The target is cytochrome c from Cytophagales.

Target sequence: MIQKSILWASFMYFFLFSCESLTSEQKAELDRGREVYLTHCVSCHGDKGDGMGGAYPTLIKPEILEAHTARSVTLIKQGSGFEAGMKPIDLTNQEIVEVVNYIQNTWGNKAPFLTEKQIQDIL

Starting nanobody binder, numbered sequentially along the chain: QVQLVESGGGLVQAGGTLKLSCAASGSISGIYDMAWYRQAPGKQRELVASIWLDGVTDYADSVKGRFTISKDNAENTLYLRMNSLKPEDTAVYYCKARRLRRGGAGLYWGQGTQVTVSS

Modelled complex:
């Protein structure tokens, strides 16, 4: 929508953006989360999060629910518990937050940013 | 507070079938994973099968192809259908749930149901 009010600095944002809601702090967090992903996750889940056959599932979901977030945090910290399943990854709670936020906000995924305090409710 | 009550265990001949049930009640909102464990005499409790709230399932290699975990969300009941039972499946079977809770996940266990498979 073109607005005659585009001279108002705050309203220029509405005309040009719709998807540019991330703060610079959030963008920096996603960059750190990407580094965690590339170090610990990419060999199994791929650089686009699409997994590898039945062995390594896709991380891309049409909708991210709280249960999906709880599962991701739990699998990273504790593993699946099965001999042939995903093993725990030795990450700090901050690194878990960063990588989960990256996974849940890339490749078309979208979810509210997880905080470190919220991990305490999951673990 | 979550209560888990197992049922459906019993004595069955090798090759037979059983279906275990675990009825969940109480503060069940926020349960994000449920599982079946088993413990044979003199052994550690082992994970048999798990199901996540989004429907993803996993199984121990020793039961893959024979056991099926499922959940009826309307009845808040977890199931384990056990086909082609073997004497080594003899154990007490336990239902476990994890629930979102402030200060750490709530972990809940049922009392267990005995499964005995005769040769």
């Amino acid at each position: 929508m073109i607005q005659k009010s585009i001279l108002w600095a705050s309203f220029m944002y509405f005309f040009l953006f719709s998807c540019e809601s991330l703060t610079s702090e959030q963008k920096a967090e996603l960059d750190r989360g990407r580094e965690v992903y590339l170090t610990h996750c990419v060999s199994c889940h791929g650089d686009k999060g699409d997994g590898m056959g039945g062995a390594y599932p896709t991380l891309i979901k049409p909708e991210i629910l709280e249960a999906h977030t709880a599962r991701s945090v739990t699998l990273i910290k504790q593993g699946s518990g099965f001999e042939a399943g995903m093993k725990p990854i030795d990450l700090t709670n901050q690194e878990i937050v960063e990588v989960v936020n990256y996974i849940q906000n890339t490749w078309g995924n979208k979810a509210p940013f997880l905080t470190e305090k919220q991990i305490q409710d999951i673990l | 507070q979550v209560q888990l009550v197992e049922s459906g265990g019993g004595l069955v001949q090798a090759g037979g079938t059983l279906k275990l049930s675990c009825a969940a009640s109480g503060s069940i909102s926020g349960i994000y994973d449920m599982a079946w464990y088993r413990q044979a005499p003199g052994k550690q409790r082992e994970l048999v099968a798990s199901i996540w709230l989004d429907g993803v399932t996993d199984y121990a290699d020793s039961v893959k192809g024979r056991f099926t975990i499922s959940k009826d969300n309307a009845e808040n009941t977890l199931y384990l259908r056990m086909n082609s039972l073997k004497p080594e499946d003899t154990a007490v079977y336990y239902c476990k749930a994890r629930r979102l809770r402030r200060g750490g996940a709530g972990l809940y266990w049922g009392q267990g149901t005995q499964v005995t498979v005769s040769s």

All structures and effects on binding described here are computed predictions, not measurements.

## Y59S

With Y59S in CDR2, the target is predicted to find the binder an essentially unchanged partner. Tyr59 only grazes target Phe82, and serine does the same, so the ring appears to add little. The starting design remains the running best.

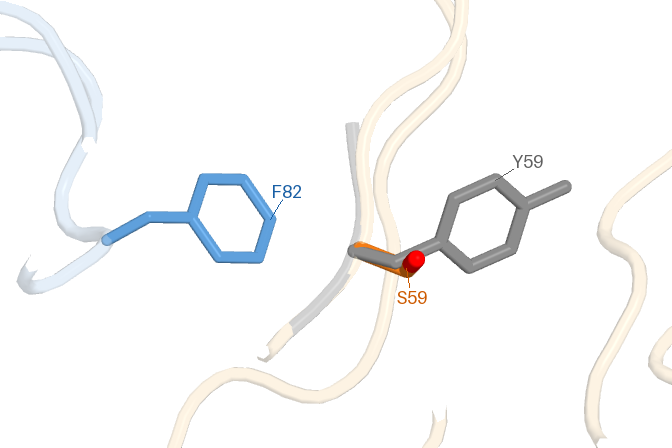
Y59S beside target Phe82, with the old side chain in gray, the new one in orange and the target in blue. In every panel, a dashed line is a polar contact in that particular model; some don't hold up in repeat predictions, and the text doesn't count them.

## W52M/D58F

Against the running best, W52M/D58F is at a large predicted disadvantage. In CDR2, Trp52 packs against target Arg71 and Thr74, and Asp58 against target Phe82. The mutant has no reliable docked position. Losing the broad indole or crowding Phe82 could each be responsible.

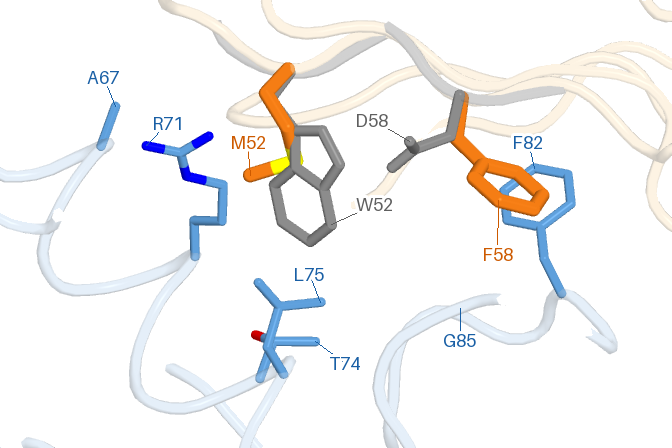
W52M/D58F laid onto the earlier pose, with target Ala67, Arg71, Thr74, Leu75, Phe82 and Gly85.

## G104V

When G104V is introduced into CDR3, predicted binding is greatly weakened. Gly104 makes a backbone-to-backbone hydrogen bond with target Gln120, whereas the mutant cannot be placed with confidence. Branched valine may obstruct the loop shape or close approach that glycine allows.

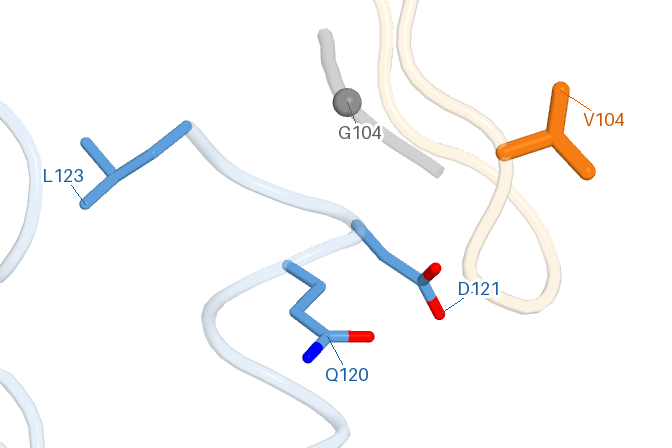
G104V laid onto the earlier pose, with target Gln120, Asp121 and Leu123.

## L100Y/G106A

In a word, the predicted effect of L100Y/G106A in CDR3 is neutral. Tyr100 keeps leucine's contact with target Ile122 and also reaches Ala70, while binder position 106 makes no lasting contact as glycine or alanine. Binder Asp54 gains packing on target Ala67. The added contacts bring no net benefit, and the pair is not kept.

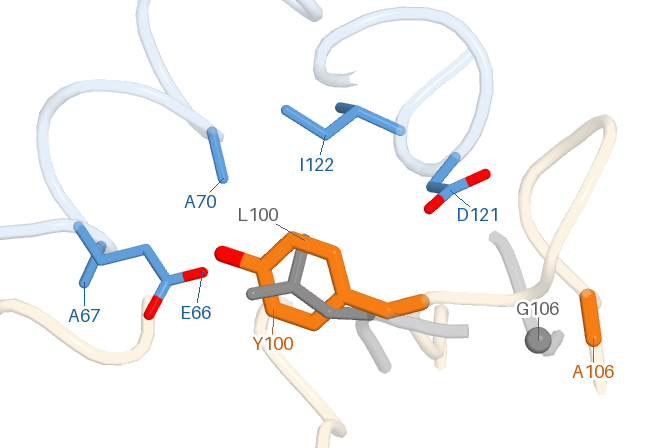
L100Y/G106A with target Glu66, Ala67, Ala70, Asp121 and Ile122.

## L100R

L100R is predicted to make the binder a tighter partner for the target. Like leucine, arginine packs against target Ile122, but it also lies against Asp121, and binder Asp54 gains packing on target Arg71. A long, positively charged side chain plausibly suits this mix of hydrophobic and acidic surface, although Arg100 forms no salt bridge here. This mutant becomes the running best.

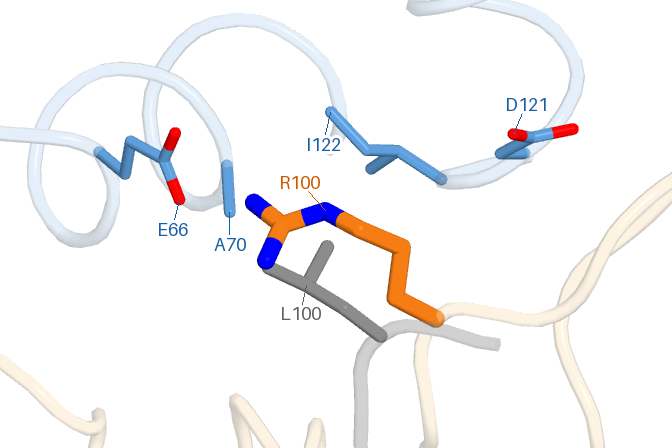
L100R with target Glu66, Ala70, Asp121 and Ile122.

## W52D/Y59F

Predicted binding strongly favors the running best over W52D/Y59F. The mutant finds no dependable pose. Tyr59, at the fringe of target Phe82, has already tolerated serine, so the likelier cause is replacing Trp52 with a short acid that cannot cover target Arg71 and Thr74. Neither mutation is tested alone.

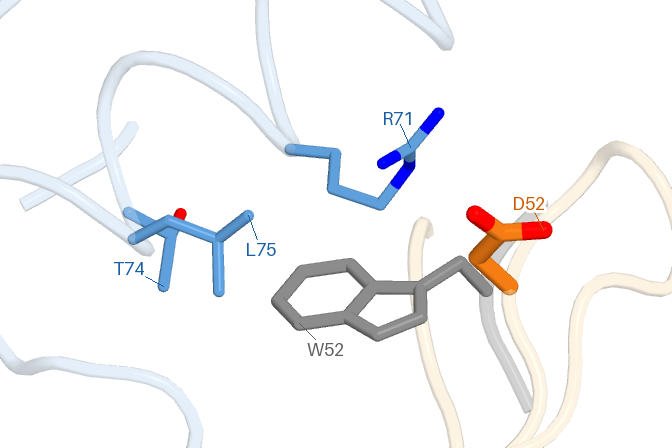
W52D laid onto the earlier pose, with target Arg71, Thr74 and Leu75.

## V56S

Introducing V56S into CDR2 greatly weakens predicted binding. Serine still contacts target Arg71, as valine does, but that arginine loses its packing with binder Asp54 and gains a salt bridge to binder Asp58. Valine's nonpolar bulk may hold Arg71 in a favorable position, although the contacts alone do not explain so large a loss.

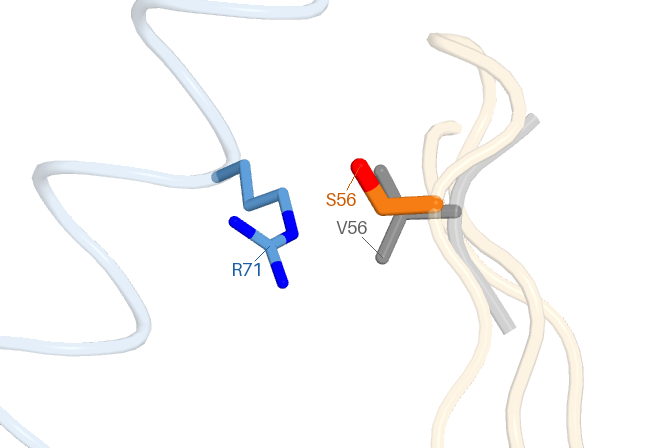
V56S with target Arg71.

## G103I

The prediction for G103I in CDR3 is, in a word, worse. The Gly103 backbone hydrogen-bonds to target Gln120 and Asp121, while isoleucine makes no persistent contact. Binder Tyr32 also loses its bond to the target Ile122 backbone. Binder Arg98 shifts from target Gln78 to Thr74, and binder Trp52 gains target Leu75. The bulky residue probably reshapes the loop and disturbs its neighbors.

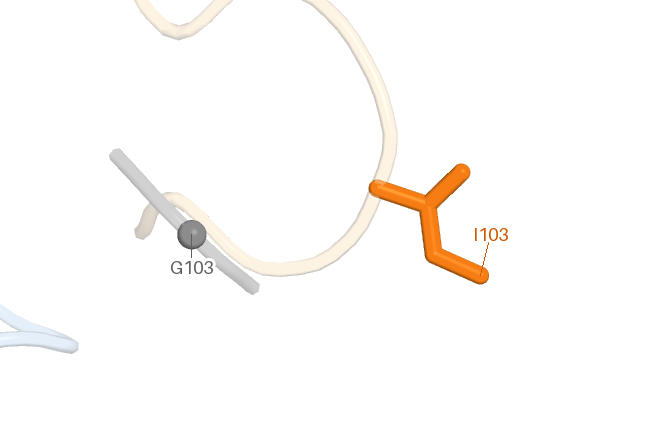
G103I, with the old binder laid onto the new pose and no target residue close enough to draw.

## R98Y

With R98Y in CDR3, the target is expected to find the binder a much looser partner. Arg98 hydrogen-bonds to target Gln78, whereas tyrosine bonds to the backbone of target Leu123. Binder Tyr32 stops packing on target Ile122, and binder Gly103 loses its bond to target Asp121. New packing on target Leu75 and Asp121 does not compensate, suggesting that arginine's reach toward Gln78 helps seat the loop.

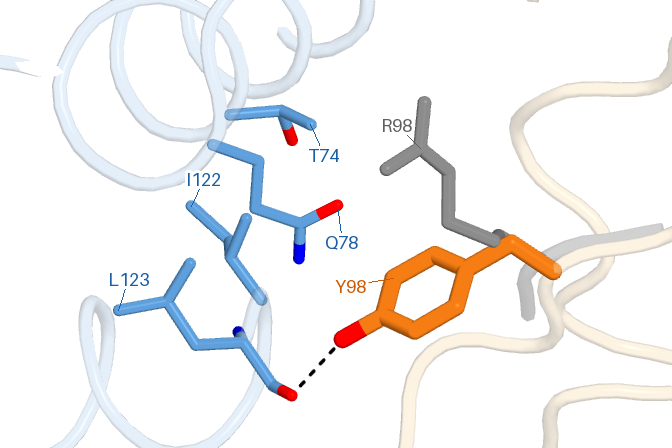
R98Y with target Thr74, Gln78, Ile122 and Leu123.

## Y32A/R100K

Y32A/R100K falls far behind the running best in predicted binding. In CDR1, Tyr32 packs on target Ala70 and Ile122 and hydrogen-bonds to the Ile122 backbone, and alanine retains none of this. Lys100 only brushes target Glu66 and Asp121, giving up arginine's packing on Asp121 and Ile122. Both mutations uncover Ile122, so either may contribute.

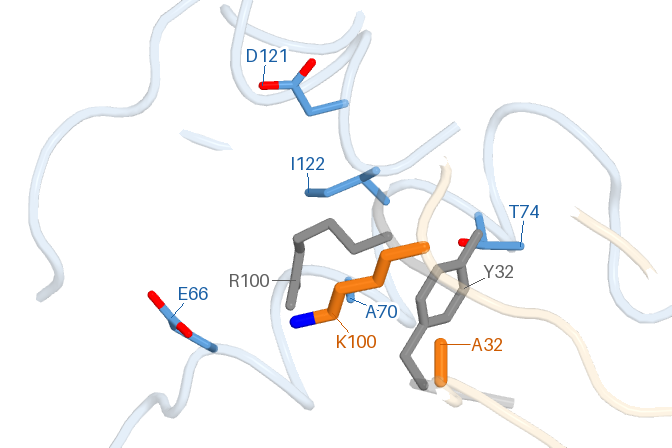
Y32A/R100K with target Glu66, Ala70, Thr74, Asp121 and Ile122.

## D33Q/D58G

When D33Q/D58G is introduced, predicted binding improves. Position 33 in CDR1 has no stable target contact before or after, and Gly58 gives up most of aspartate's contact with target Phe82. The gains lie elsewhere: binder Tyr32 hydrogen-bonds to target Thr74, binder Arg98 packs on that same threonine, and binder Trp52 reaches target Leu75. Binder Gly103 loses its bond to target Asp121.

Removing two acids may let the binder settle more closely on the target helix, but neither mutation can be credited alone. Both join L100R in the running best.

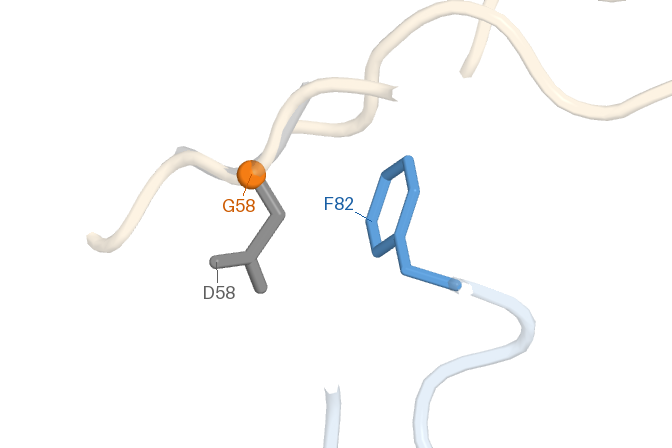
D58G with target Phe82.

## Y59A

The predicted effect of Y59A is best summed up as neutral. Alanine skims target Phe82 just as tyrosine does, again suggesting that the ring is dispensable. A salt bridge appears between binder Arg100 and target Glu66 without a net gain, and the running best stands.

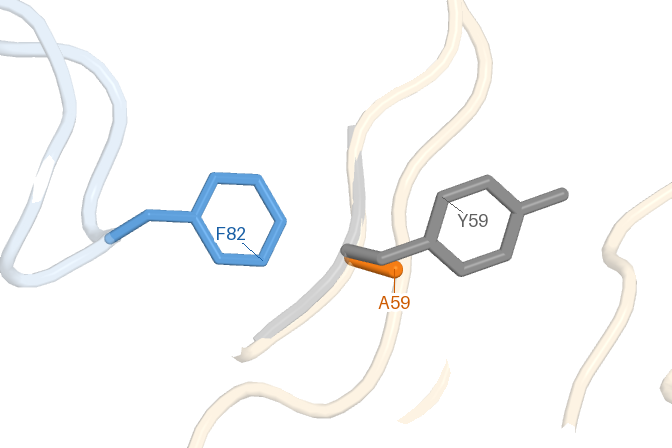
Y59A with target Phe82.

## Y32K/R98F

Y32K/R98F is predicted to make the binder a far looser partner. The mutant has no trustworthy placement on the target. Tyr32 hydrogen-bonds to target Thr74 and the Ile122 backbone while packing on Ala70 and Ile122, and Arg98 engages target Thr74 and Gln78. Lysine lacks the ring and phenylalanine lacks a side-chain hydrogen-bond donor, so both substitutions are suspect.

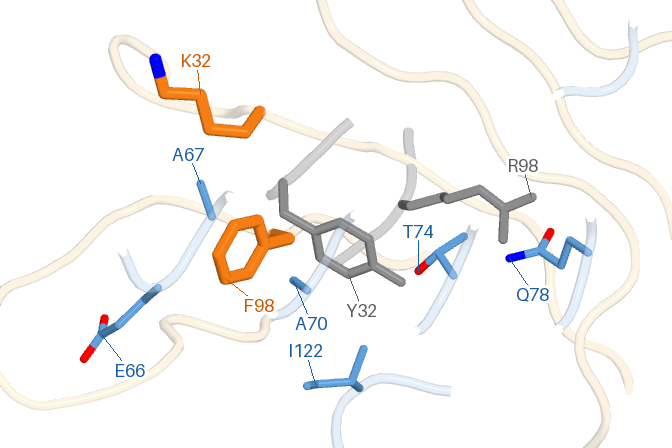
Y32K/R98F with target Glu66, Ala67, Ala70, Thr74, Gln78 and Ile122.

## R101I

Compared with R101I in CDR3, the running best has the predicted advantage. Arg101 packs on target Asp121 and Leu123, bonding to the first through its backbone and to the backbone of the second through its side chain. Isoleucine makes only glancing contact with Asp121, and binder Tyr32 and Arg102 also lose hydrogen bonds. The Arg100 salt bridge to target Glu66 and a restored Gly103 bond to target Asp121 do not offset this. The target's acidic tail seems to favor a long, basic partner.

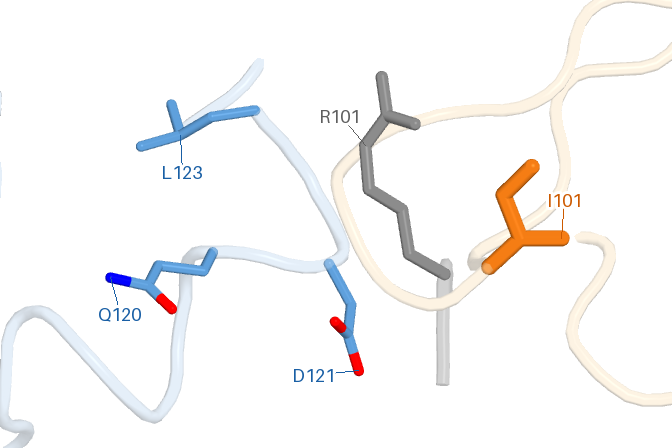
R101I with target Gln120, Asp121 and Leu123.

## Y32S/D54I

Introducing Y32S/D54I sharply weakens predicted binding. The mutant's docked position is uncertain. Serine is probably too short to span target Ala70, Thr74 and Ile122 as Tyr32 does. In CDR2, Asp54 packs on target His68 and Arg71 and forms a salt bridge with the latter, which isoleucine cannot do. The two effects cannot be separated.

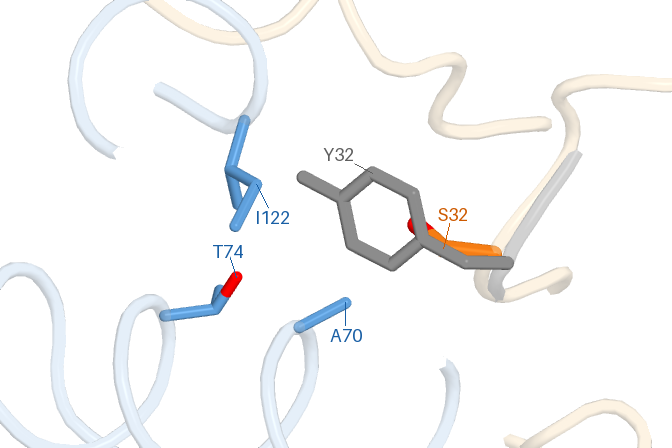
Y32S laid onto the earlier pose, with target Ala70, Thr74 and Ile122.

## G58S/R102L

In a word, G58S/R102L is predicted to be worse. Ser58 packs on target Phe82 more fully than glycine, but binder Ser50 loses that contact. In CDR3, Leu102 lacks arginine's backbone hydrogen bond to target Asp121, and neighboring Arg101 loses packing on Asp121 and its bond to target Leu123. Binder Arg100 and Ala105 gain contacts, yet a loosened hold on the target's tail may outweigh them. A cost from Ser58 is also possible.

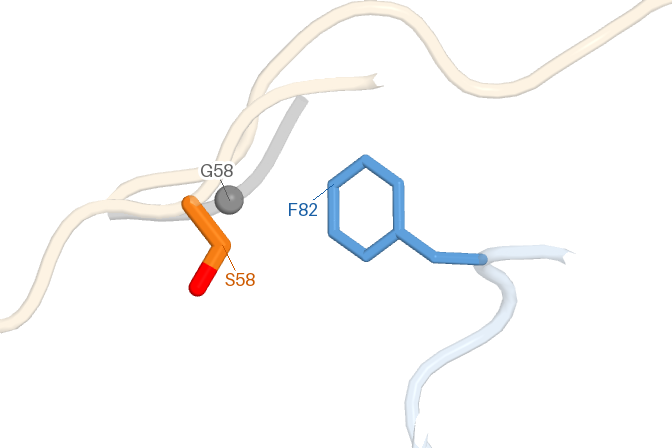
G58S with target Phe82.

## Final design

The best design overall is D33Q/D58G/L100R, which has a confidently modelled interface and is predicted to bind far better than the start.

Final sequence: QVQLVESGGGLVQAGGTLKLSCAASGSISGIYQMAWYRQAPGKQRELVASIWLDGVTGYADSVKGRFTISKDNAENTLYLRMNSLKPEDTAVYYCKARRRRRGGAGLYWGQGTQVTVSS

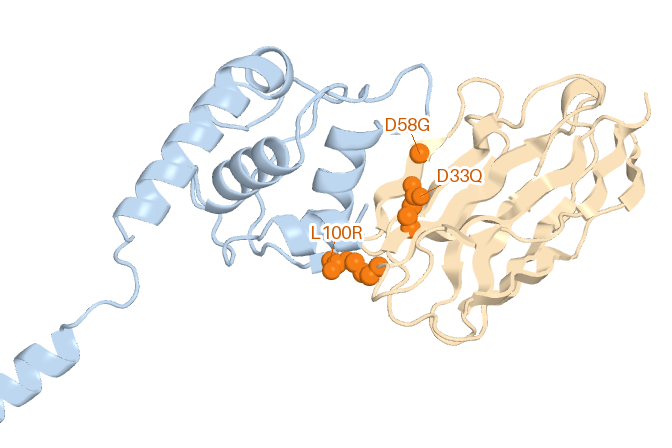
The final complex, with the target in pale blue, the binder in pale orange and side chains that differ from the start as orange spheres.

## What the predictions favor

Along the target's helix, the predictions favor a broad aromatic at binder position 52 over Arg71, Thr74 and Leu75, with nonpolar Val56 and acidic Asp54 around Arg71. Tyr32 links that helix to target Ile122, and Arg98 reaches target Gln78. Support for Trp52, Asp54 and Tyr32 comes from contacts and double mutants, whereas Val56 and Arg98 are tested individually.

At the target's tail, from Gln120 to Leu123, they favor arginines at binder positions 100 and 101, and possibly 102, followed by glycines at 103 and 104. Binder Leu47, Ser50 and Ala60 cover target Phe82. Gln33 and Gly58 are favored as a pair, and position 59 tolerates small residues.

The changes to avoid are branched side chains at 103 or 104, an aromatic at 98, isoleucine at 101, serine at 56 and, probably, loss of the ring at 32 or 52. A new contact or salt bridge does not by itself signal better predicted binding.